Side-chain substitutions in a nanobody directed at an archaeal UPF0235 protein

A protein surface that mixes hydrocarbon, charge and exposed backbone poses a problem of matching. A binder must cover the nonpolar patches without crowding them, and must replace the hydrogen bonds that buried polar groups would otherwise make with water. The site considered here, built from helices, a short strand and neighbouring loops, belonged to the UPF0235 protein GQ469_05510 from Methanosarcinales, of which the sequence shown may be a single domain.

Target sequence: MSIKDAVRDGGDGVLIDIEVTPGTKTVKVPSGYNPWRKRIEVRLSREAQKGKANQQLIRELSGMLGIKENDVTLISGHTAHKKTVRIRGMNLEQVLNLMESMVDKL

Starting nanobody (VHH): QVQLVESGGGLVQAGGSLRLSCAASGSIFNIITMGWYRQAPGKERELVAAILSSGKLLYADSVKGRFTISRDNAKNTVYLQMNSLKPEDTAVYYCNFVTRRYTGGSTTYENYWGKGTPVTVSS

Folding the sequences together gives this model.
């Protein structure tokens, strides 16, 4: 199993499946990959309430991929730890390479 | 405040080579991405190549096998060796550094851009 099971072409962008741990002391993006859940793991320092962790996730991913925040959209899981984001402006191969590189860095 | 300065652009015949350089005007810490973008007239800027914080290199499909990105670890300098140039490579080339810092438990990201260096590939 590889992170490509968490990253796919969604037709209107590249989709990334993520599991968030909010409210941690430190921010780790990514913090790992769960091959059983097929999700990229992320630790965020913001609490989940009022979409704060969701905004931190968008910022972390956009900076990590070298793309603007407006090209990262949370499309599901707004109130859940299991989330899916859409990436615009990058092809699947580029996103996959970036996500693999960032996970390996853990 | 910190400026990136590109150099090495110019006019070259198809099949030729150019080497672009990009250096920061001062110290930049916490760089996680060093990349090259290009923009042709009437077209959107596109990612050509990048060096990720893990050391992984990315290339656009249109330049794979022809372009090589590299960096000088002793300086905040990134290079793009462009071989087998084609007229479709004609563009203004920009370098970009992305930094990542943790401040007060939150991550912030910054992009530094150069002013661009024109590349023209004639047939």
């Amino acid at each position: 199993m590889s992170i490509k099971d968490a990253v796919r072409d969604g037709g209107d962008g590249v989709l990334i499946d993520i599991e968030v741990t909010p409210g941690t002391k430190t921010v780790k993006v990514p913090s790992g990959y769960n091959p059983w859940r097929k999700r990229i793991e992320v630790r965020l320092s913001r609490e989940a309430q009022k979409g704060k962790a969701n905004q931190q996730l968008i910022r972390e991913l956009s900076g990590m991929l070298g793309i603007k925040e407006n090209d990262v959209t949370l499309i599901s899981g707004h109130t859940a730890h299991k989330k899916t984001v859409r990436i615009r402006g990058m092809n699947l191969e580029q996103v996959l390479n970036l996500m693999e590189s960032m996970v390996d860095k853990l | 405040q910190v400026q990136l300065v590109e150099s090495g652009g110019g006019l070259v015949q198809a099949g030729g080579s150019l080497r672009l350089s990009c250096a920061a005007s001062g110290s930049i810490f916490n760089i996680i991405t060093m990349g090259w973008y290009r923009q042709a007239p009437g077209k959107e800027r596109e990612l050509v190549a990048a060096i990720l914080s893990s050391g992984k290199l990315l290339y656009a499909d249109s330049v794979k096998g022809r372009f090589t990105i590299s960096r000088d670890n002793a300086k905040n300098t990134v290079y793009l060796q462009m071989n087998s140039l084609k007229p479709e490579d004609t563009a203004v080339y920009y370098c970009n550094f992305v930094t990542r810092r943790y401040t007060g438990g939150s991550t912030t990201y910054e992009n530094y851009w150069g002013k661009g260096t024109p590349v023209t590939v004639s047939s």

All structures and binding effects described here, however plausible, are predictions and were not measured. Numbering runs sequentially along each chain and follows no antibody convention. Substitutions were chosen by a script and made in the nanobody, and each variant was compared with the working design, the best obtained up to that point. This was initially the starting sequence, which could not be placed on the target with confidence.

Step 1. Thr33→Val/Leu58→Phe lowered computed binding. The first substitution replaced a hydroxyl with a methyl group in CDR1, and the second put an aromatic ring in CDR2. Both added hydrophobicity, but neither parent nor variant had a reliable pose, so no contact could explain the loss. The pair was discarded.

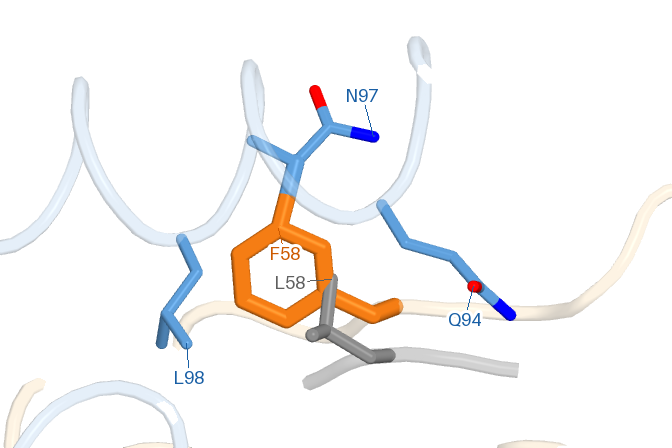
Leu58→Phe is shown with target Gln94, Asn97 and Leu98, with the old side chain gray, the new one orange and target residues blue, as in all the close-ups. Throughout, dashed lines are the polar contacts of just the one model drawn; the description keeps to bonds found in a majority of the models.

Step 2. The variant Tyr59→His/Ser106→Glu ranked lower and was set aside. It had a smaller, more polar ring in CDR2 and a new negative charge in CDR3. A carboxylate is costly to bury without a partner, but with the orientation still uncertain there was no telling whether that applied.

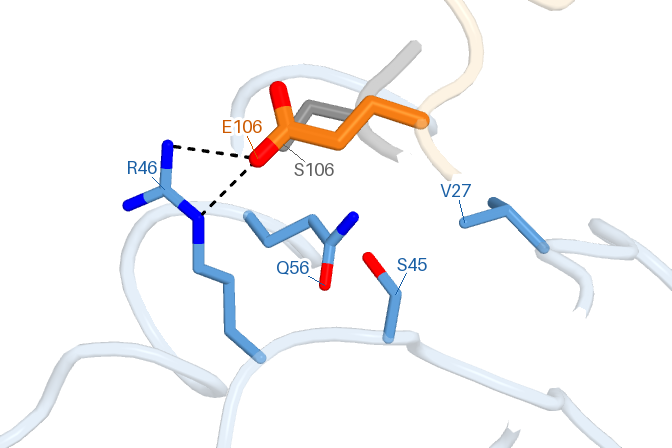
Ser106→Glu is shown with target Val27, Ser45, Arg46 and Gln56.

Step 3. With Lys56→Glu/Tyr109→Ser, the nanobody underperformed in silico. A charge was reversed in CDR2 and a large aromatic surface removed from CDR3. Either could have mattered, and no dependable complex emerged to distinguish them. Both original residues stayed.

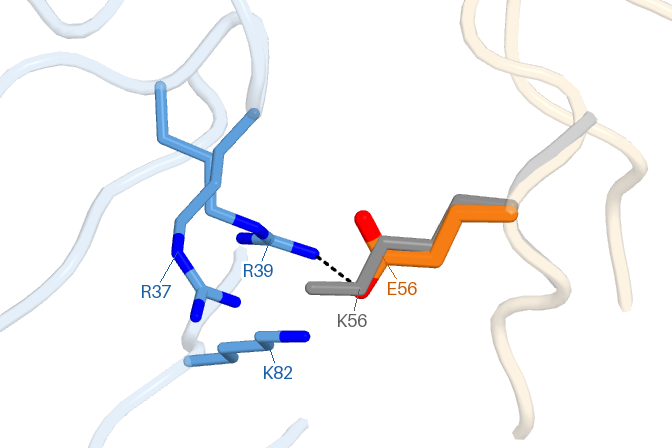
Lys56→Glu is shown with target Arg37, Arg39 and Lys82, the old binder superimposed on the new pose.

Step 4. Thr33→Ala, made alone, sent computed binding down. The loss could therefore be assigned to removing threonine's hydroxyl and methyl groups, although the pose remained too doubtful to show whether they served the interface or the shape of CDR1. Threonine was retained.

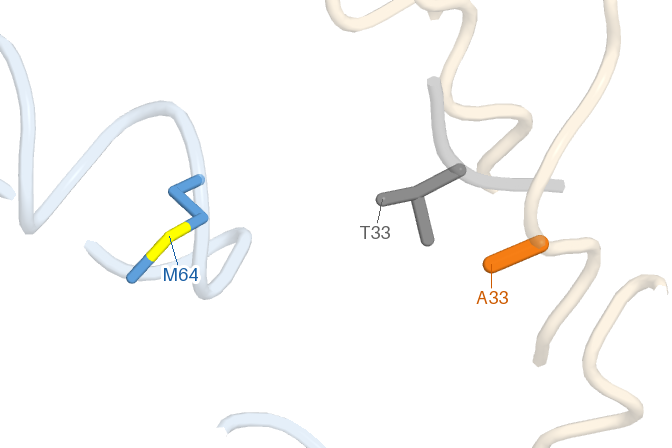
Thr33→Ala is shown with target Met64.

Step 5. Ser106→Phe/Thr108→Glu left the ranking about the same. An aromatic ring and a carboxylate were considerable changes to CDR3, and their effects may have cancelled or may both have been small. The binding mode was still unresolved, and the working design was unchanged.

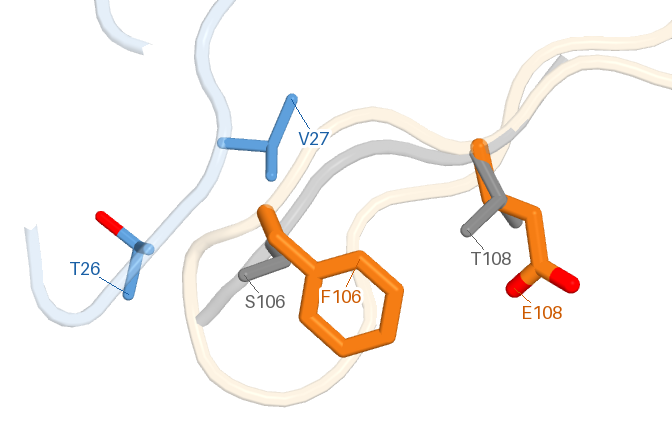
Ser106→Phe/Thr108→Glu is shown with target Thr26 and Val27, the old binder superimposed on the new pose.

Step 6. After Ser54→Ala, computed binding held roughly level. Deleting this CDR2 hydroxyl appeared to cost little, though it did nothing to settle the nanobody's position. The substitution was not adopted.

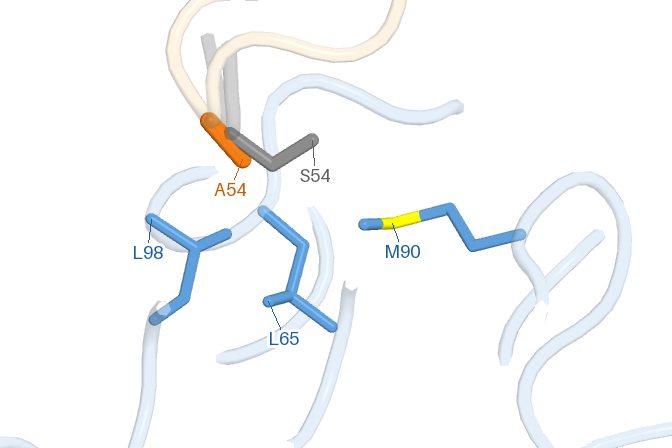
Ser54→Ala is shown with target Leu65, Met90 and Leu98, the old binder superimposed on the new pose.

Step 7. Ile32→Met/Leu52→Ser underperformed in silico and was dropped. A branched side chain in CDR1 became a flexible one, while a hydrophobic residue in CDR2 became small and polar. Lost nonpolar surface was a possible cause, but there were no trustworthy contacts to confirm it.

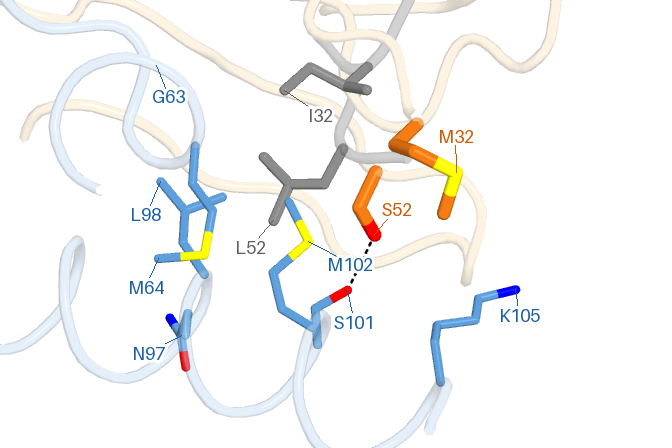
Ile32→Met/Leu52→Ser is shown with target Gly63, Met64, Asn97, Leu98, Ser101, Met102 and Lys105.

Step 8. Ser53→Asp/Ser106→Tyr ranked below the working design. Small hydroxyl side chains gave way to an acid in CDR2 and a bulky phenol in CDR3. The complex again could not be modelled reliably, leaving the cause open, and the serines were kept.

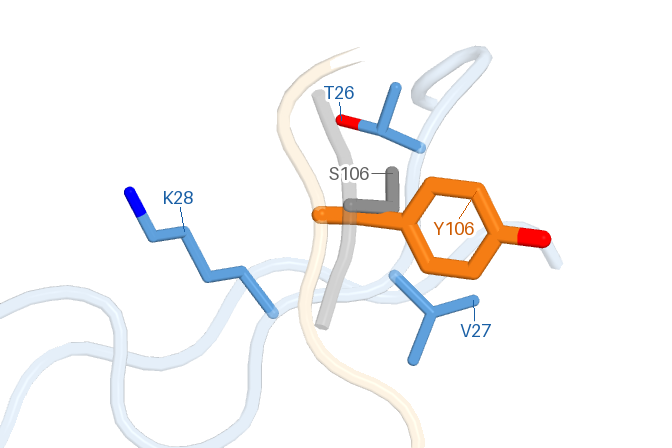
Ser106→Tyr is shown with target Thr26, Val27 and Lys28, the old binder superimposed on the new pose.

Step 9. On introducing Ser54→Val/Lys56→Gly, computed binding went down. Valine restricts a loop's backbone and glycine loosens it, so CDR2 may have changed shape as well as losing a positive charge. No credible pose was available to test this idea, and the variant was rejected.

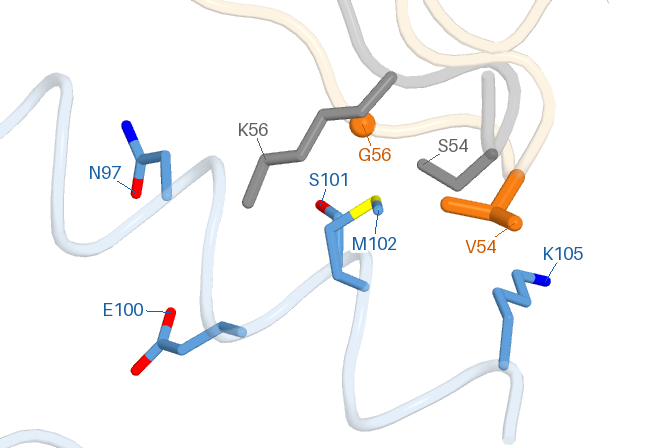
Ser54→Val/Lys56→Gly is shown with target Asn97, Glu100, Ser101, Met102 and Lys105.

Step 10. The pair Lys56→Asp/Thr107→Val ranked lower and was not retained. Its placement on the target was also uncertain. Every variant lacking Lys56 had now lost ground, which suggested some value in the lysine, although each had carried a second substitution.

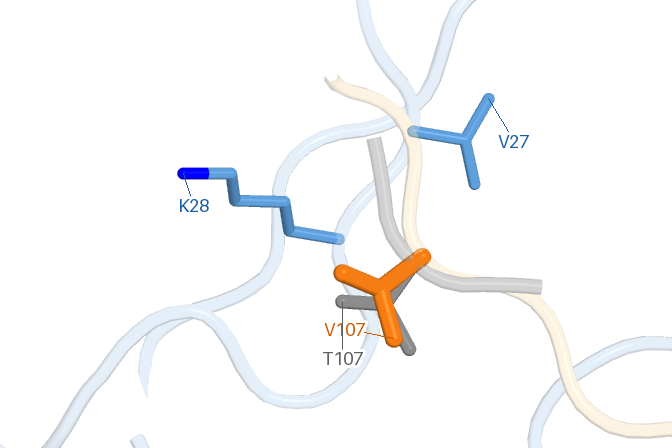
Thr107→Val is shown with target Val27 and Lys28, the old binder superimposed on the new pose.

Step 11. Leu52→Ile/Thr107→Ala raised computed binding and became the working design. For the first time the complex was predicted with confidence. Ile52 in CDR2 lay against Asn97 and Leu98 on a target helix, while Ala107 in CDR3 formed a backbone-to-backbone hydrogen bond with target Val27 in the strand. Isoleucine branches closer to the backbone than leucine and may have fitted the helix surface better; alanine may have eased the approach to the strand. The two contributions could not be separated.

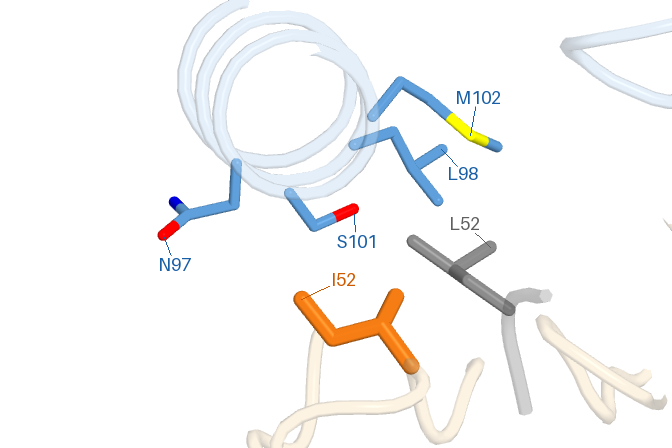
Leu52→Ile is shown with target Asn97, Leu98, Ser101 and Met102.

Step 12. With Gly104→Thr/Ser106→Asn, computed binding fell steeply. In the working design, Gly104 only grazed target Thr26, whereas Ser106 rested against target Val27 and hydrogen-bonded to its backbone. The variant no longer had a dependable pose. Threonine may have forbidden a loop conformation open to glycine, or the longer asparagine may have misplaced the hydrogen bond. Neither was carried forward.

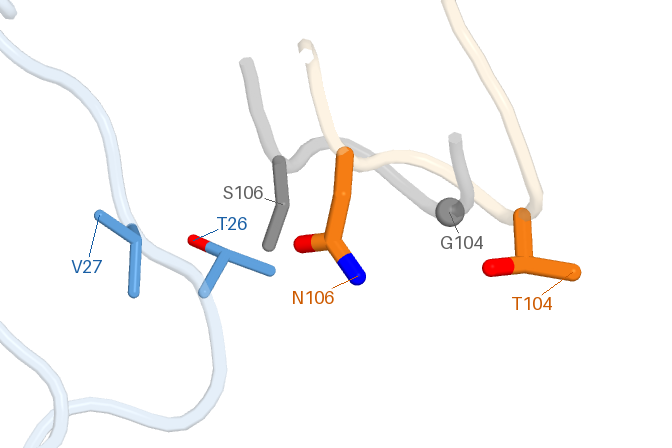
Gly104→Thr/Ser106→Asn is shown with target Thr26 and Val27, the variant superimposed on the earlier design's pose.

Step 13. Leu58→Met/Ala107→Leu outperformed the working design in silico and replaced it. Leu58 had contacted target Gln94 and Asn97, and methionine extended the contact to Leu98. Leu107 preserved the backbone bond to target Val27 and added packing against Lys28, whose long hydrocarbon stem can suit a nonpolar neighbour.

Elsewhere, nanobody Glu44 moved away from the like-charged target Asp71 and formed a salt bridge with target Lys68, and nanobody Arg100 gained a hydrogen bond to the backbone of target Lys105. Framework residues Tyr37 and Leu47 lost their bonds to the backbone of target Leu65 and Gly89, respectively. This comparison alone could not apportion the gain.

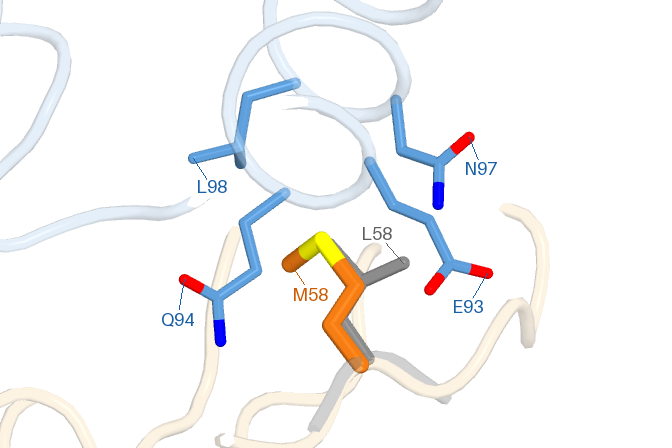
Leu58→Met is shown with target Glu93, Gln94, Asn97 and Leu98.

Step 14. Leu107→Phe/Asn111→Arg ranked far lower. Leu107 had engaged target Val27 and Lys28, and Asn111 had hydrogen-bonded to the backbone of target Gly63; after substitution the nanobody could not be positioned reliably. A rigid ring may have crowded the strand, or a long, charged arginine may have been a poor replacement for the small amide. The pair was discarded.

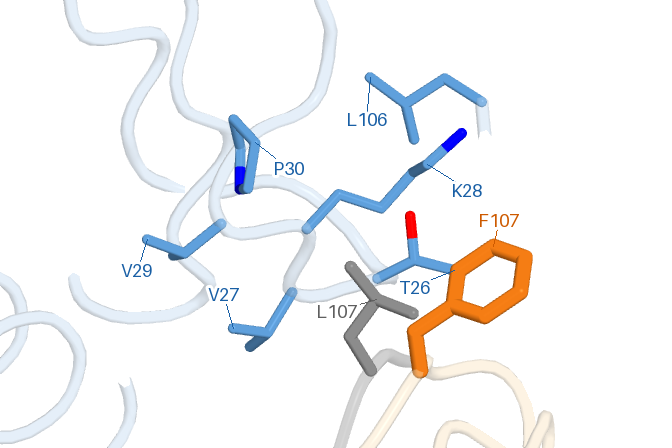
Leu107→Phe is shown with target Thr26, Val27, Lys28, Val29, Pro30 and Leu106.

Step 15. Met58→Thr/Tyr109→Ile underperformed by a wide margin in silico. Met58 had covered target Gln94, Asn97 and Leu98, while Tyr109 had lain against target Gly63 and Met64 and bonded to the backbone of Val29. Both replacements were shorter and β-branched, and plausibly could not span the same surfaces. Confidence in the pose was lost, and the working design stood.

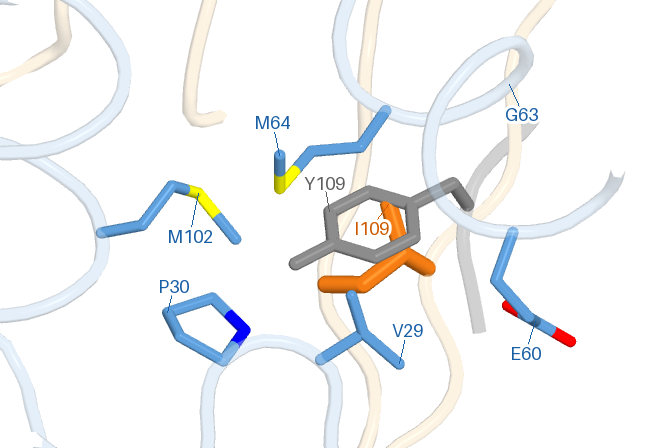
Tyr109→Ile is shown with target Val29, Pro30, Glu60, Gly63, Met64 and Met102.

Step 16. For Ser53→His/Leu107→Gly, computed binding went down. His53 made fuller contact with target Ser101 and Lys105 than serine had, and nanobody Tyr109 gained contact with target Met102. Gly107 kept the backbone bond to target Val27 but had no side chain to lay against Lys28, and nanobody Arg100 lost its bonds to the backbone of target Met102 and Lys105. These losses, perhaps together with glycine's flexibility, appeared to outweigh the new packing. The variant was not kept.

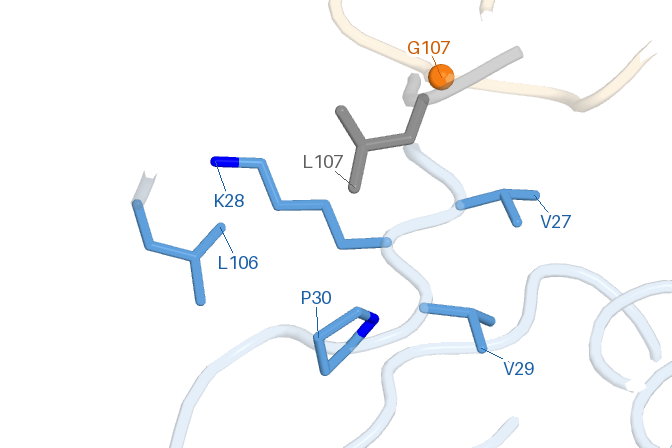
Leu107→Gly is shown with target Val27, Lys28, Val29, Pro30 and Leu106.

Step 17. Met58→Leu, a return to the original residue, drove computed binding sharply up and gave a new working design. Leucine still contacted target Gln94 and Asn97 but no longer reached Leu98. Nanobody Tyr37 regained its bond to the backbone of target Leu65. However, nanobody Glu44 lost its salt bridge and again approached target Asp71, and nanobody Arg45 came near the like-charged target Lys68.

The contacts did not readily explain so large a gain, though leucine, being less flexible than methionine, may have seated more cheaply. The result also clarified step 13. This design differed from that of step 11 only by Ala107→Leu, so the earlier improvement could be credited to Leu107.

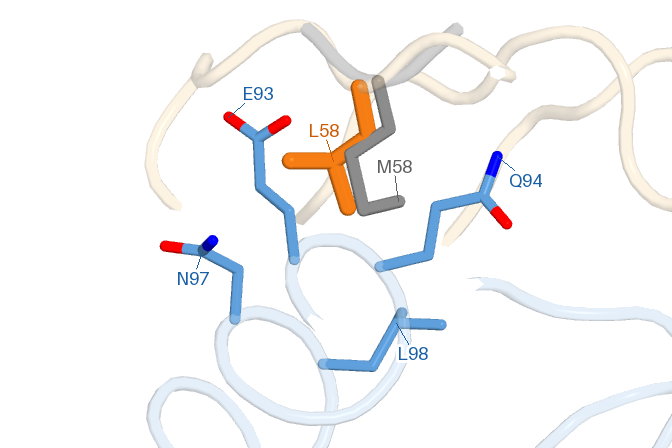
Met58→Leu is shown with target Glu93, Gln94, Asn97 and Leu98.

Step 18. Tyr109→His/Asn111→Gln ranked higher and was adopted as the working design. His109 kept tyrosine's contact with target Met64 but gave up the hydrogen bond to the backbone of Val29. Asn111 had bonded to the backbone of target Gly63; glutamine, longer by a methylene group, bonded instead to the backbone of target Ser62 and Ile67 and lay against Gly63 and Gly66. A neutral amide suits such exposed backbone because it both donates and accepts hydrogen bonds. The extra reach may have helped, although neither substitution was tested alone.

The surroundings also shifted. Nanobody Tyr37 exchanged its bond to target Leu65 for packing against Ile67, nanobody Asn96 met target Gly66, and nanobody Tyr59 lost a backbone bond to target Asn91. The like-charge approach between nanobody Glu44 and target Asp71 disappeared, while another arose between nanobody Asp61 and target Glu93.

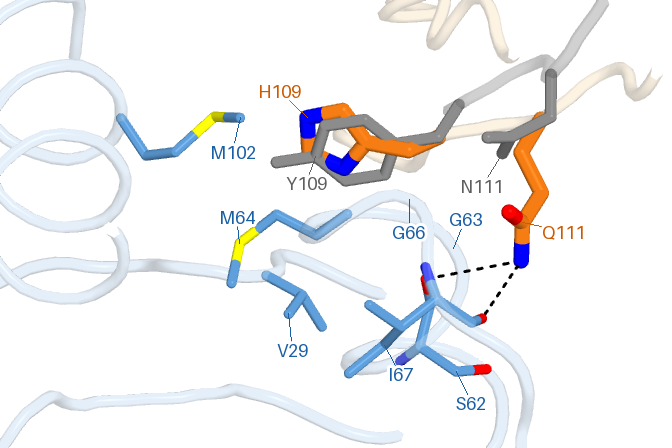
Tyr109→His/Asn111→Gln is shown with target Val29, Ser62, Gly63, Met64, Gly66, Ile67 and Met102.

Step 19. Ser106→Leu/Leu107→Phe lowered computed binding severely and was rejected. Ser106 had been hydrogen-bonded to the backbone of target Val27, and Leu107 had paired its own backbone with target Val27 and Val29 while resting on Lys28. The variant had no well-defined pose. Loss of the serine hydroxyl could have been responsible, but the similar collapse in step 14 also cast suspicion on Phe107.

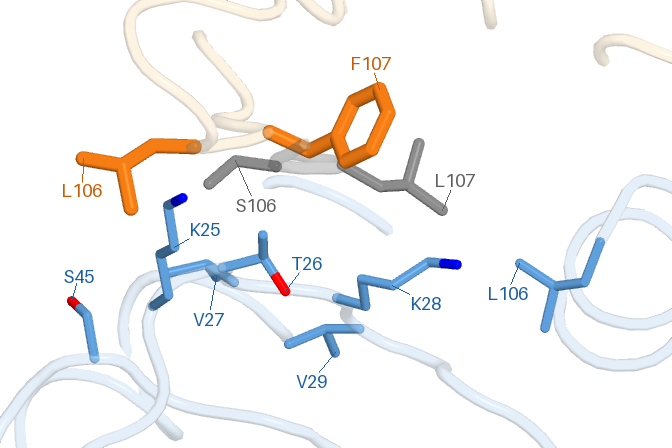
Ser106→Leu/Leu107→Phe is shown with target Lys25, Thr26, Val27, Lys28, Val29, Ser45 and Leu106.

The best design overall was that of step 18, which differed from the start by Leu52→Ile/Thr107→Leu/Tyr109→His/Asn111→Gln. It ranked far above the starting nanobody, and its interface was predicted with confidence.

Final nanobody: QVQLVESGGGLVQAGGSLRLSCAASGSIFNIITMGWYRQAPGKERELVAAIISSGKLLYADSVKGRFTISRDNAKNTVYLQMNSLKPEDTAVYYCNFVTRRYTGGSLTHEQYWGKGTPVTVSS

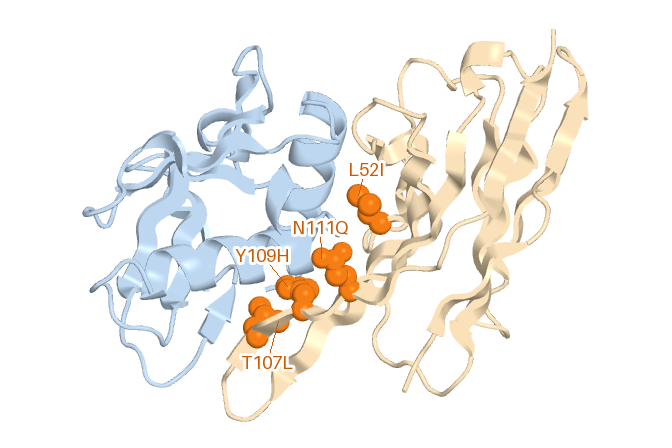
The whole final complex is shown with the target pale blue, the binder pale orange and the side chains that differ from the start as orange spheres.

Against this target, the predictions favored a CDR3 that paired with the strand at target Val27 to Val29. That called for a small hydrogen-bonding residue at nanobody position 106 and an aliphatic one at 107, with leucine preferred to alanine beside target Lys28. Further along, they favored a polar ring at nanobody position 109 against target Met64, together with a glutamine at 111 that could reach the backbone of target Ser62 and Ile67.

On the helix bearing target Gln94 to Met102, the favored arrangement was branched hydrocarbon at nanobody positions 32, 52 and 58, with leucine clearly preferred to methionine at 58. Polar residues supported it, as nanobody Ser53, Lys56 and Arg100 bonded to target Ser101, Asn97 and the Met102 backbone, respectively. The framework also contributed, with nanobody Tyr37 and Trp113 against target Ile67, nanobody Leu47 against target Met90 and Gln94, and salt bridges from nanobody Glu44 and Lys64 to target Arg88 and Glu93.

The predictions argued against trimming nanobody Thr33 to alanine. Less firmly, since these changes came in pairs, they disfavored phenylalanine or glycine at 107, removal of Lys56, loss of the ring at 109 and arginine at 111. They rewarded side chains that appeared to fit the surface, and did not consistently reward those that touched more of it.